# Side-chain swaps in a minibinder against an Elusimicrobiota protein

The target is a group-specific protein from unclassified Elusimicrobiota.

Target sequence: MPKTYVYHAKRPDFAGDRLYPLNTLRGRLPEVYAGAVKKYEGREWLLDAKVPILNALWNDVIHFSLMHPFLICETLSAIGFEHHKYSREWFEVPVADVLAFPSIIYKNTRKNRSSRIFPESDFEPVREERVLELSGMPERNLAYYRECFADKTIPLIWGFAPHVLLKGELDISGYRTVNWMEPEKAGR

Starting minibinder sequence: MELTEEEAFKIIRKNPDTLKIYFDPDDDSDYYELHFKHEGEDYSFRVHKDNPEFQDLFWDVYFDDFFQ

Modelled complex:
Amino acid sequence: MPKTYVYHAKRPDFAGDRLYPLNTLRGRLPEVYAGAVKKYEGREWLLDAKVPILNALWNDVIHFSLMHPFLICETLSAIGFEHHKYSREWFEVPVADVLAFPSIIYKNTRKNRSSRIFPESDFEPVREERVLELSGMPERNLAYYRECFADKTIPLIWGFAPHVLLKGELDISGYRTVNWMEPEKAGR
Amino acid sequence: MELTEEEAFKIIRKNPDTLKIYFDPDDDSDYYELHFKHEGEDYSFRVHKDNPEFQDLFWDVYFDDFFQ
């Protein structure tokens, strides 16, 4: 059976061999934390926002895409966006390895991006088959991309797409990266 | 009141939900126009796609921060 994967975008300035949630960085890599936390100036309420069921804050988890990065990039290109001029590498992580941690699927069925309500019904257990079922481009996300193109705005790439959330730290030194401009290779 | 590039980026990071990044399909320059709100006022600002502070903002808003 083919393995099922989830993906985490790699920043161009990424260093080290582990992914950390924001709240873990404060103690382990204070310089990285200081840079990363500046994005919450004026939005400090997010530092206390909770993930239902998982007994964690949103900043206690690492986020992963269920969609393959090429699906995202190809869809944006097909609509007419030119974002592909920027190389984007993503860590490829087996779902089997995520299952070793407290983890959950966030289905992200919200109707608009300004919502900050996270009902328990929008979360479910991680299972390989379910991750595969949710790995396509959601109709709402595709519609959002098209709305943005008509409005000449750049969309948030996961605005209305599911996430896998992992509570903990992840050693990624053994995982490869994929470039979102390159199609998934068969026979992996 | 006019804003410097540095002031604009600081304001955007404090409330990124109002940010919209516009492209011009008829303009061959590598610039975006950033629209945002601050204290009830609308602002706009042109930025080169390769500007380092814009690239850092883009990663924080569109790839990492916005999916929290």
């Amino acid at each position: 059976m083919p393995k099922t994967y989830v993906y985490h975008a790699k920043r161009p300035d990424f260093a080290g061999d582990r992914l950390y949630p924001l709240n873990t960085l404060r103690g382990r890599l204070p310089e990285v934390y200081a840079g990363a936390v500046k994005k919450y100036e004026g939005r400090e309420w997010l530092l206390d926002a909770k993930v239902p069921i998982l007994n964690a804050l949103w900043n206690d988890v690492i986020h992963f895409s269920l969609m393959h990065p090429f699906l995202i990039c190809e869809t944006l290109s097909a609509i007419g966006f030119e974002h592909h001029k920027y190389s984007r590498e993503w860590f490829e992580v087996p779902v089997a390895d995520v299952l070793a941690f407290p983890s959950i699927i966030y289905k992200n069925t919200r109707k608009n991006r300004s919502s900050r309500i996270f009902p328990e019904s929008d979360f479910e257990p991680v299972r390989e088959e379910r991750v595969l079922e949710l790995s396509g481009m959601p109709e709402r996300n595709l519609a959002y991309y098209r709305e943005c193109f008509a409005d000449k705005t750049i969309p948030l790439i996961w605005g209305f797409a599911p996430h896998v959330l992992l509570k903990g730290e992840l050693d990624i030194s053994g995982y490869r990266t994929v470039n979102w401009m390159e199609p998934e290779k068969a026979g992996r | 009141m006019e804003l410097t590039e540095e002031e604009a980026f600081k304001i955007i990071r404090k409330n990124p939900d109002t940010l919209k990044i516009y492209f011009d399909p008829d303009d061959d320059s590598d610039y975006y126009e950033l629209h945002f709100k601050h204290e009830g006022e609308d602002y706009s600002f042109r930025v080169h796609k390769d500007n380092p502070e814009f690239q850092d903002l883009f990663w924080d808003v569109y790839f990492d921060d916005f999916f929290q």

Every structure and binding verdict here is a prediction from modeling, not a measurement.

## Y32R and Q68V

How does the starting binder, the first baseline, respond to Y32R in strand 2 and Q68V in its tail?

Prediction: The pair is tolerated, ranking about the same, and is not kept. Binder Y32 rests against target I154, whereas arginine only grazes I154 and H83. Position 68 makes little contact as either glutamine or valine.

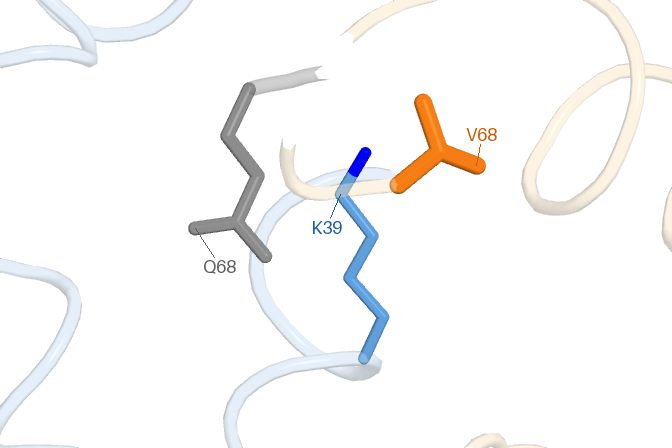
Q68V near target K39, with the old binder laid onto the new pose, the old side chain gray, the new one orange and the target blue. Only one of the repeated predictions is pictured each time, with dashes for its possible hydrogen bonds; only those that persist from model to model count as bonds in the text.

## I21V and F67G

What follows from shrinking two side chains, with I21V in strand 1 and F67G in the tail?

Prediction: The mutant ranks lower, so the baseline stays. Valine preserves both the packing and the backbone hydrogen bond with target I154. Binder position 67 merely trades a faint contact with target H63 for one with W58. These contacts do not explain the decline.

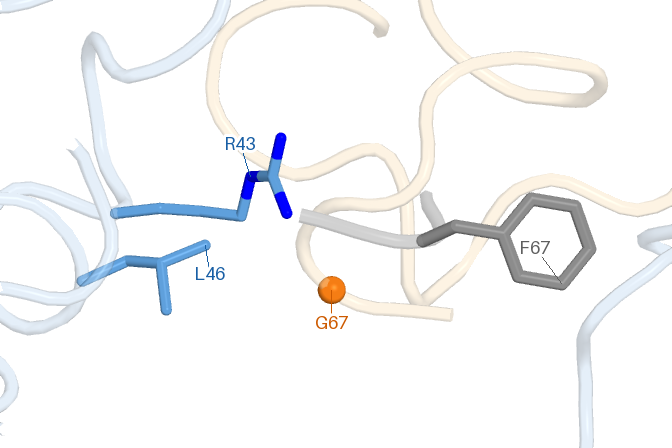
F67G with target R43 and L46, the old binder overlaid on the new pose.

## D60K and Y62F

Helix 2 receives D60K and Y62F. How does this mutant compare?

Prediction: It is expected to be a weaker binder and is set aside. Lysine breaks the salt bridge from binder D60 to target R11. Phenylalanine keeps the tyrosine's contacts with target I154 and P155 but loses L156. The pose also shifts, pairing binder D17 with target R43. The charge reversal is a plausible cause, though neither swap is tested alone.

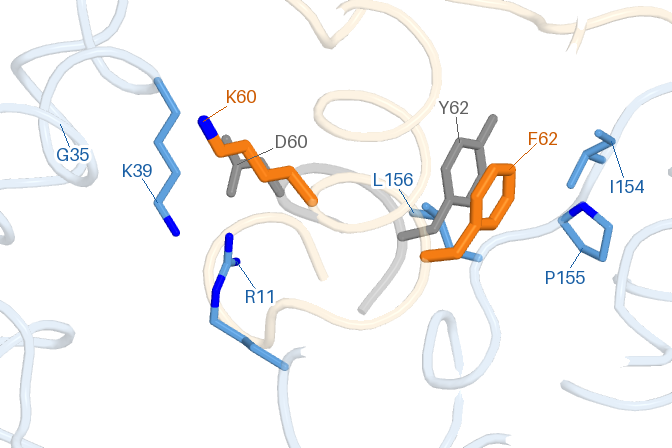
Y62F and D60K among target R11, K39, I154, P155 and L156.

## R13V and F58R

What happens with R13V in helix 1 and F58R in helix 2?

Prediction: The pair is predicted to be severely damaging and is discarded. Binder F58 lies against hydrophobic target I154, while arginine instead brings a positive charge near target R88, suggesting repulsion. The salt bridge between binder D56 and target R11 also disappears. Position 13 only skims the target before and after.

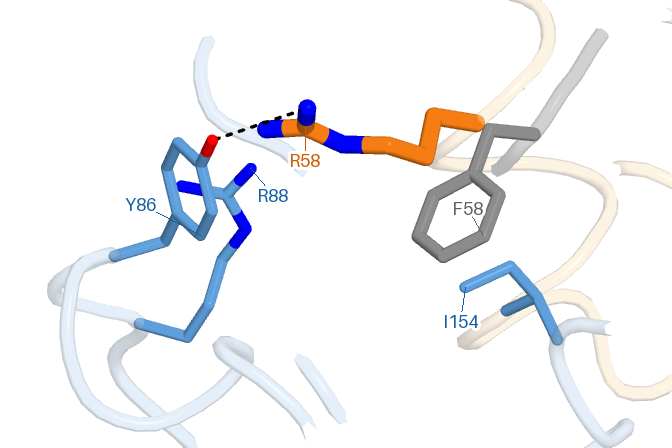
F58R beside target Y86, R88 and I154.

## P16W and Y22S

Where does a mutant with P16W in helix 1 and Y22S in strand 1 rank?

Prediction: It ranks about level, leaving the baseline unchanged. Tryptophan leans on target R43 as proline does, while the small serine gives up most of the tyrosine's contact with target K152 and T153. That ring may be dispensable, or other changes may offset its loss.

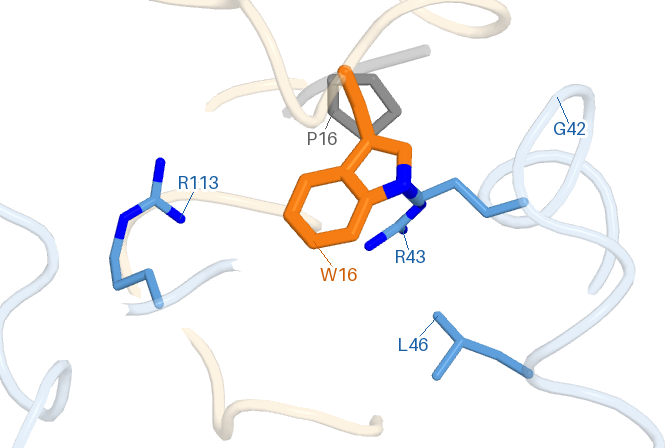
P16W with target G42, R43, L46 and R113.

## V61Y, Y62W and F67N

What is the combined effect of V61Y and Y62W in helix 2 and F67N in the tail?

Prediction: The swaps are tolerated without a clear gain and are not adopted. Unlike the loosely engaged valine, binder Y61 packs against target I154 and L156. Binder W62 leaves target P155 and L156 for L76, H84, I157 and W180, while binder N67 hydrogen-bonds to the backbone of target I157 and W158. New contacts alone evidently do not guarantee a higher rank.

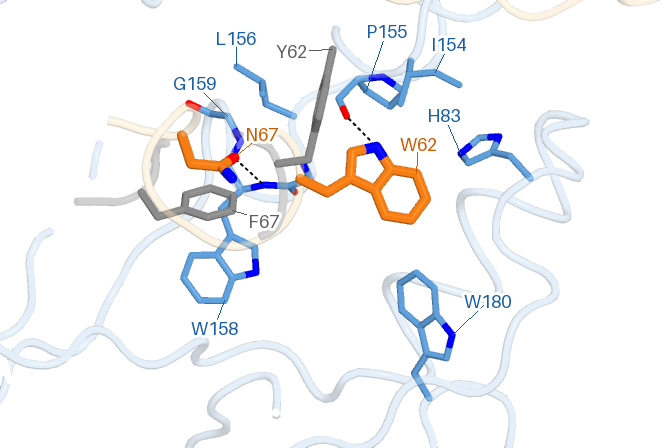
F67N and Y62W near target H83, W180 and the stretch from I154 to G159.

## P16L and F63L

How does the design fare with two leucines, P16L in helix 1 and F63L in helix 2?

Prediction: It ranks higher and becomes the baseline. Binder L16 maintains the contact with target R43. Binder L63 still meets target R88 but loses the phenylalanine's contacts with W90, I157 and W180. Elsewhere, binder Y32 gains target H83 and binder Q68 gains target L156. The smaller side chain at 63 may let the binder settle differently, but either swap could be responsible.

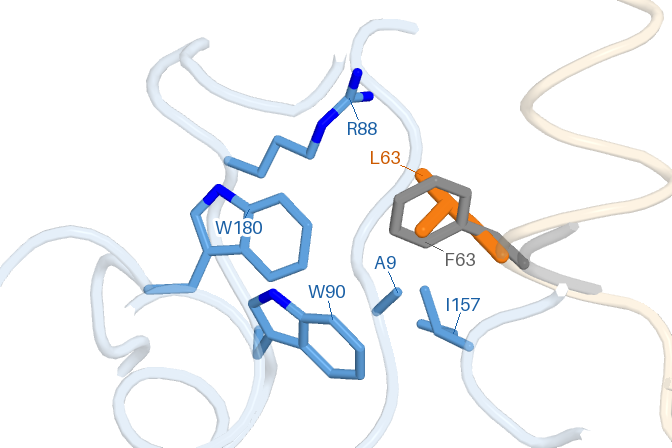
F63L with target A9, R88, W90, I157 and W180.

## Y32D and Q68W

What do Y32D in strand 2 and Q68W in the tail do to this baseline?

Prediction: The mutant is predicted to bind far worse and is dropped. Aspartate hydrogen-bonds to target H83 but lacks the tyrosine's reach to I154, and binder F58 loses its contact with target H83. Tryptophan finds no stable partner, forfeiting the glutamine's contact with target L156. Since arginine at 32 is tolerated in an earlier mutant, a short acidic side chain may be a particular liability there.

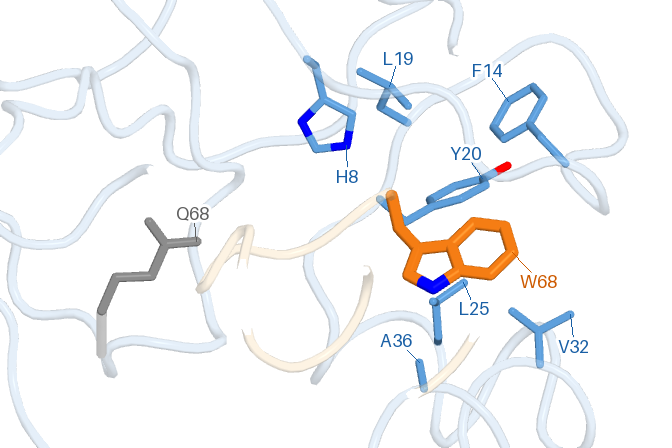
Q68W with target residues including F14, L19 and Y20, the old binder superimposed on the new pose.

## D56E and F58Y

How do the conservative helix 2 swaps D56E and F58Y turn out?

Prediction: Together they are predicted to be advantageous, and both carry forward. Glutamate retains the salt bridge to target R11 despite approaching the like-charged target D13. Tyrosine packs against target H83 and R88 just as phenylalanine does, and binder L63 now reaches target W180. These modest differences do not clearly account for the gain.

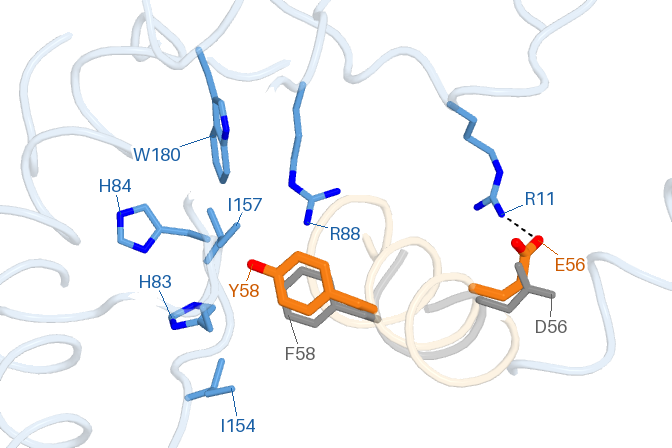
F58Y and D56E among target R11, H83, R88, I154 and W180.

## K10D and S29G

What comes of K10D in helix 1 together with S29G in a loop?

Prediction: This mutant ranks far lower, and the baseline holds. Neither original residue has a lasting target contact, but aspartate puts a negative charge near target E41, which probably repels it. The binder's tail also loosens: D65 and F67 lose their bonds to target R43, and Q68 loses its bond to target R113.

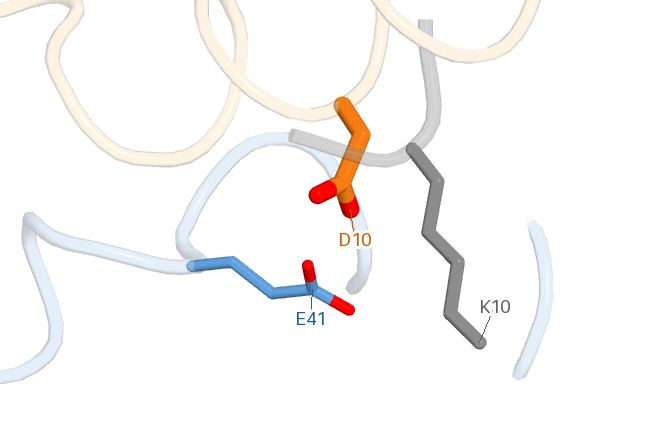
K10D next to target E41.

## Q55S and D65E

How does pairing Q55S in helix 2 with D65E in the tail affect the ranking?

Prediction: The pair ranks lower and is left behind. Serine loses the glutamine's light contact with target Y86 and R88. Binder D65 forms a salt bridge with target R43, whereas the longer glutamate lies against target H63 and W158. Binder F67 also loses its backbone bond to R43, so the placement of this charge may matter.

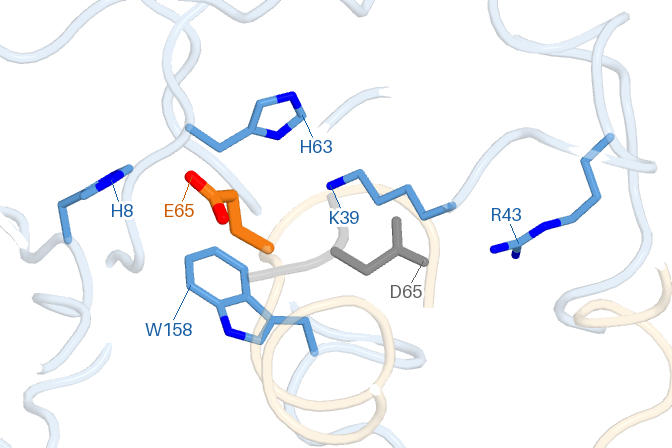
D65E with target K39, R43, H63 and W158.

## R13Y, S29G and Y31W

What is expected from R13Y in helix 1, S29G in a loop and Y31W in strand 2?

Prediction: A stronger binder is expected, and all three swaps enter the baseline. Where arginine only brushes target K38 and E41, tyrosine packs against target K39, perhaps because a neutral ring suits those lysines better than another positive charge. Binder G29 scarcely reaches the target, and W31 makes no steady contact. Binder K14 and L16 gain contacts with target E41 and R43, respectively. R13Y is the likeliest contributor, though it is not isolated.

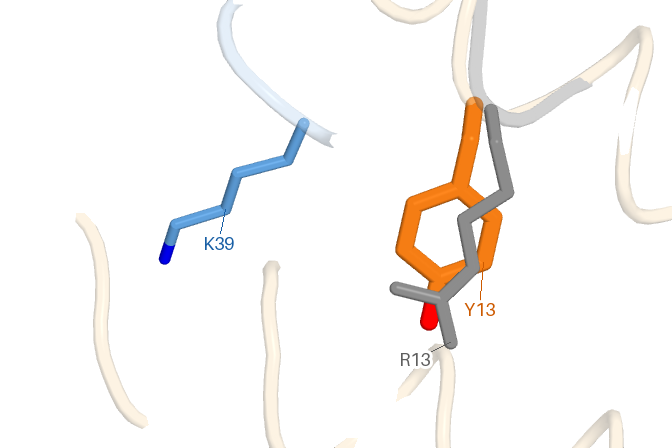
R13Y beside target K39.

## W59Q and Y62Q

Two helix 2 aromatics become glutamine through W59Q and Y62Q. What is the result?

Prediction: Binding is predicted to be much worse, so neither swap stays. Binder W59 spreads across target A9, K10, R11, P12 and R88, while glutamine only grazes the two arginines. Binder Q62 hydrogen-bonds to the target backbone but loses the tyrosine's packing against I154 and P155. Flexible polar side chains seem a poor substitute for these broad rings.

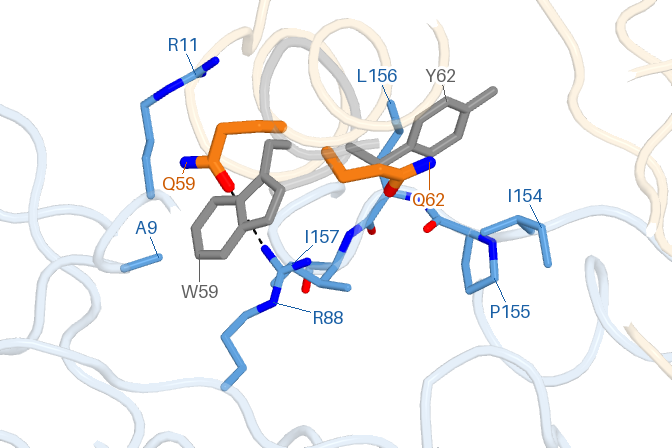
Y62Q and W59Q with target A9, R11, R88 and I154 through I157.

## Y62W and Q68E

Where do Y62W in helix 2 and Q68E in the tail leave the design?

Prediction: It ranks far below the baseline, which is retained. Tryptophan keeps the tyrosine's contacts and adds hydrogen bonds to the backbone of target I154 and P155. Glutamate forms a salt bridge with target R113 but loses binder Q68's backbone bond to target R43. Little in these contacts explains so large a drop.

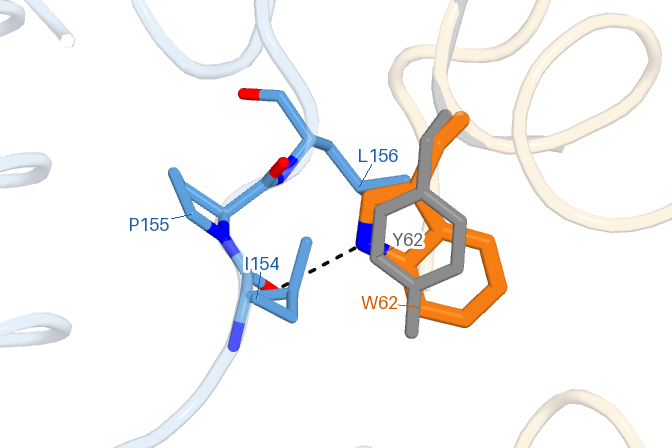
Y62W against target I154, P155 and L156.

## Y13R and Y58F

What happens when Y13R in helix 1 and Y58F in helix 2 restore two starting residues?

Prediction: The reversal is predicted to be highly damaging and is rejected. Arginine gives up the packing against target K39, and binder D60 and D65 lose their bonds to that lysine. Phenylalanine still meets target H83 and R88, but it loses I154 and has no hydroxyl to hydrogen-bond with H83. At least one of the tyrosines appears to matter greatly.

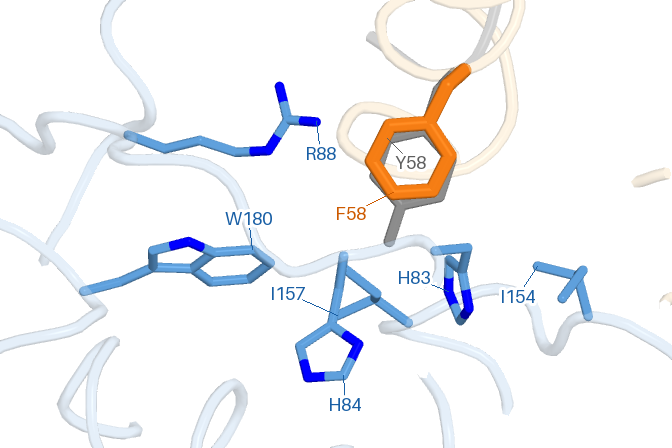
Y58F among target H83, H84, R88, I154, I157 and W180.

## What this target wants from a binder

The best design carries R13Y, P16L, S29G, Y31W, D56E, F58Y and F63L. It ranks far higher than the start, and its interface is modeled with confidence.

Final sequence: MELTEEEAFKIIYKNLDTLKIYFDPDDDGDWYELHFKHEGEDYSFRVHKDNPEFQELYWDVYLDDFFQ

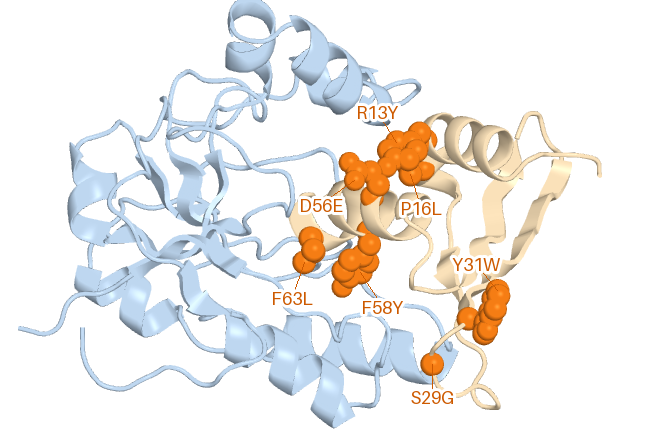
The final complex, with the target pale blue, the binder pale orange and side chains that differ from the start as orange spheres.

The predictions favor an aromatic face on binder helix 2: tyrosine at 58 for target H83 and R88, tryptophan at 59 for target A9 through P12, and tyrosine at 62 for target I154 through L156. Leucine suffices at 63. On helix 1, Y13 and L16 offer uncharged surfaces to target K39 and R43. Binder I21 and F23 pair their backbones with target I154 and K152, while binder F66 and F67 rest on largely aromatic target patches.

They also favor acidic binder residues facing the target's positive charges: E56, D60 and D64 at R11, and the short D65 at K39 and R43.

The lower-ranked mutants suggest avoiding positive charge at binder positions 58 and 60, aspartate at 10 and 32, glutamine in place of the rings at 59 and 62, and changes that detach the tail from target R43. Because every mutant combines swaps, each of these preferences remains an inference.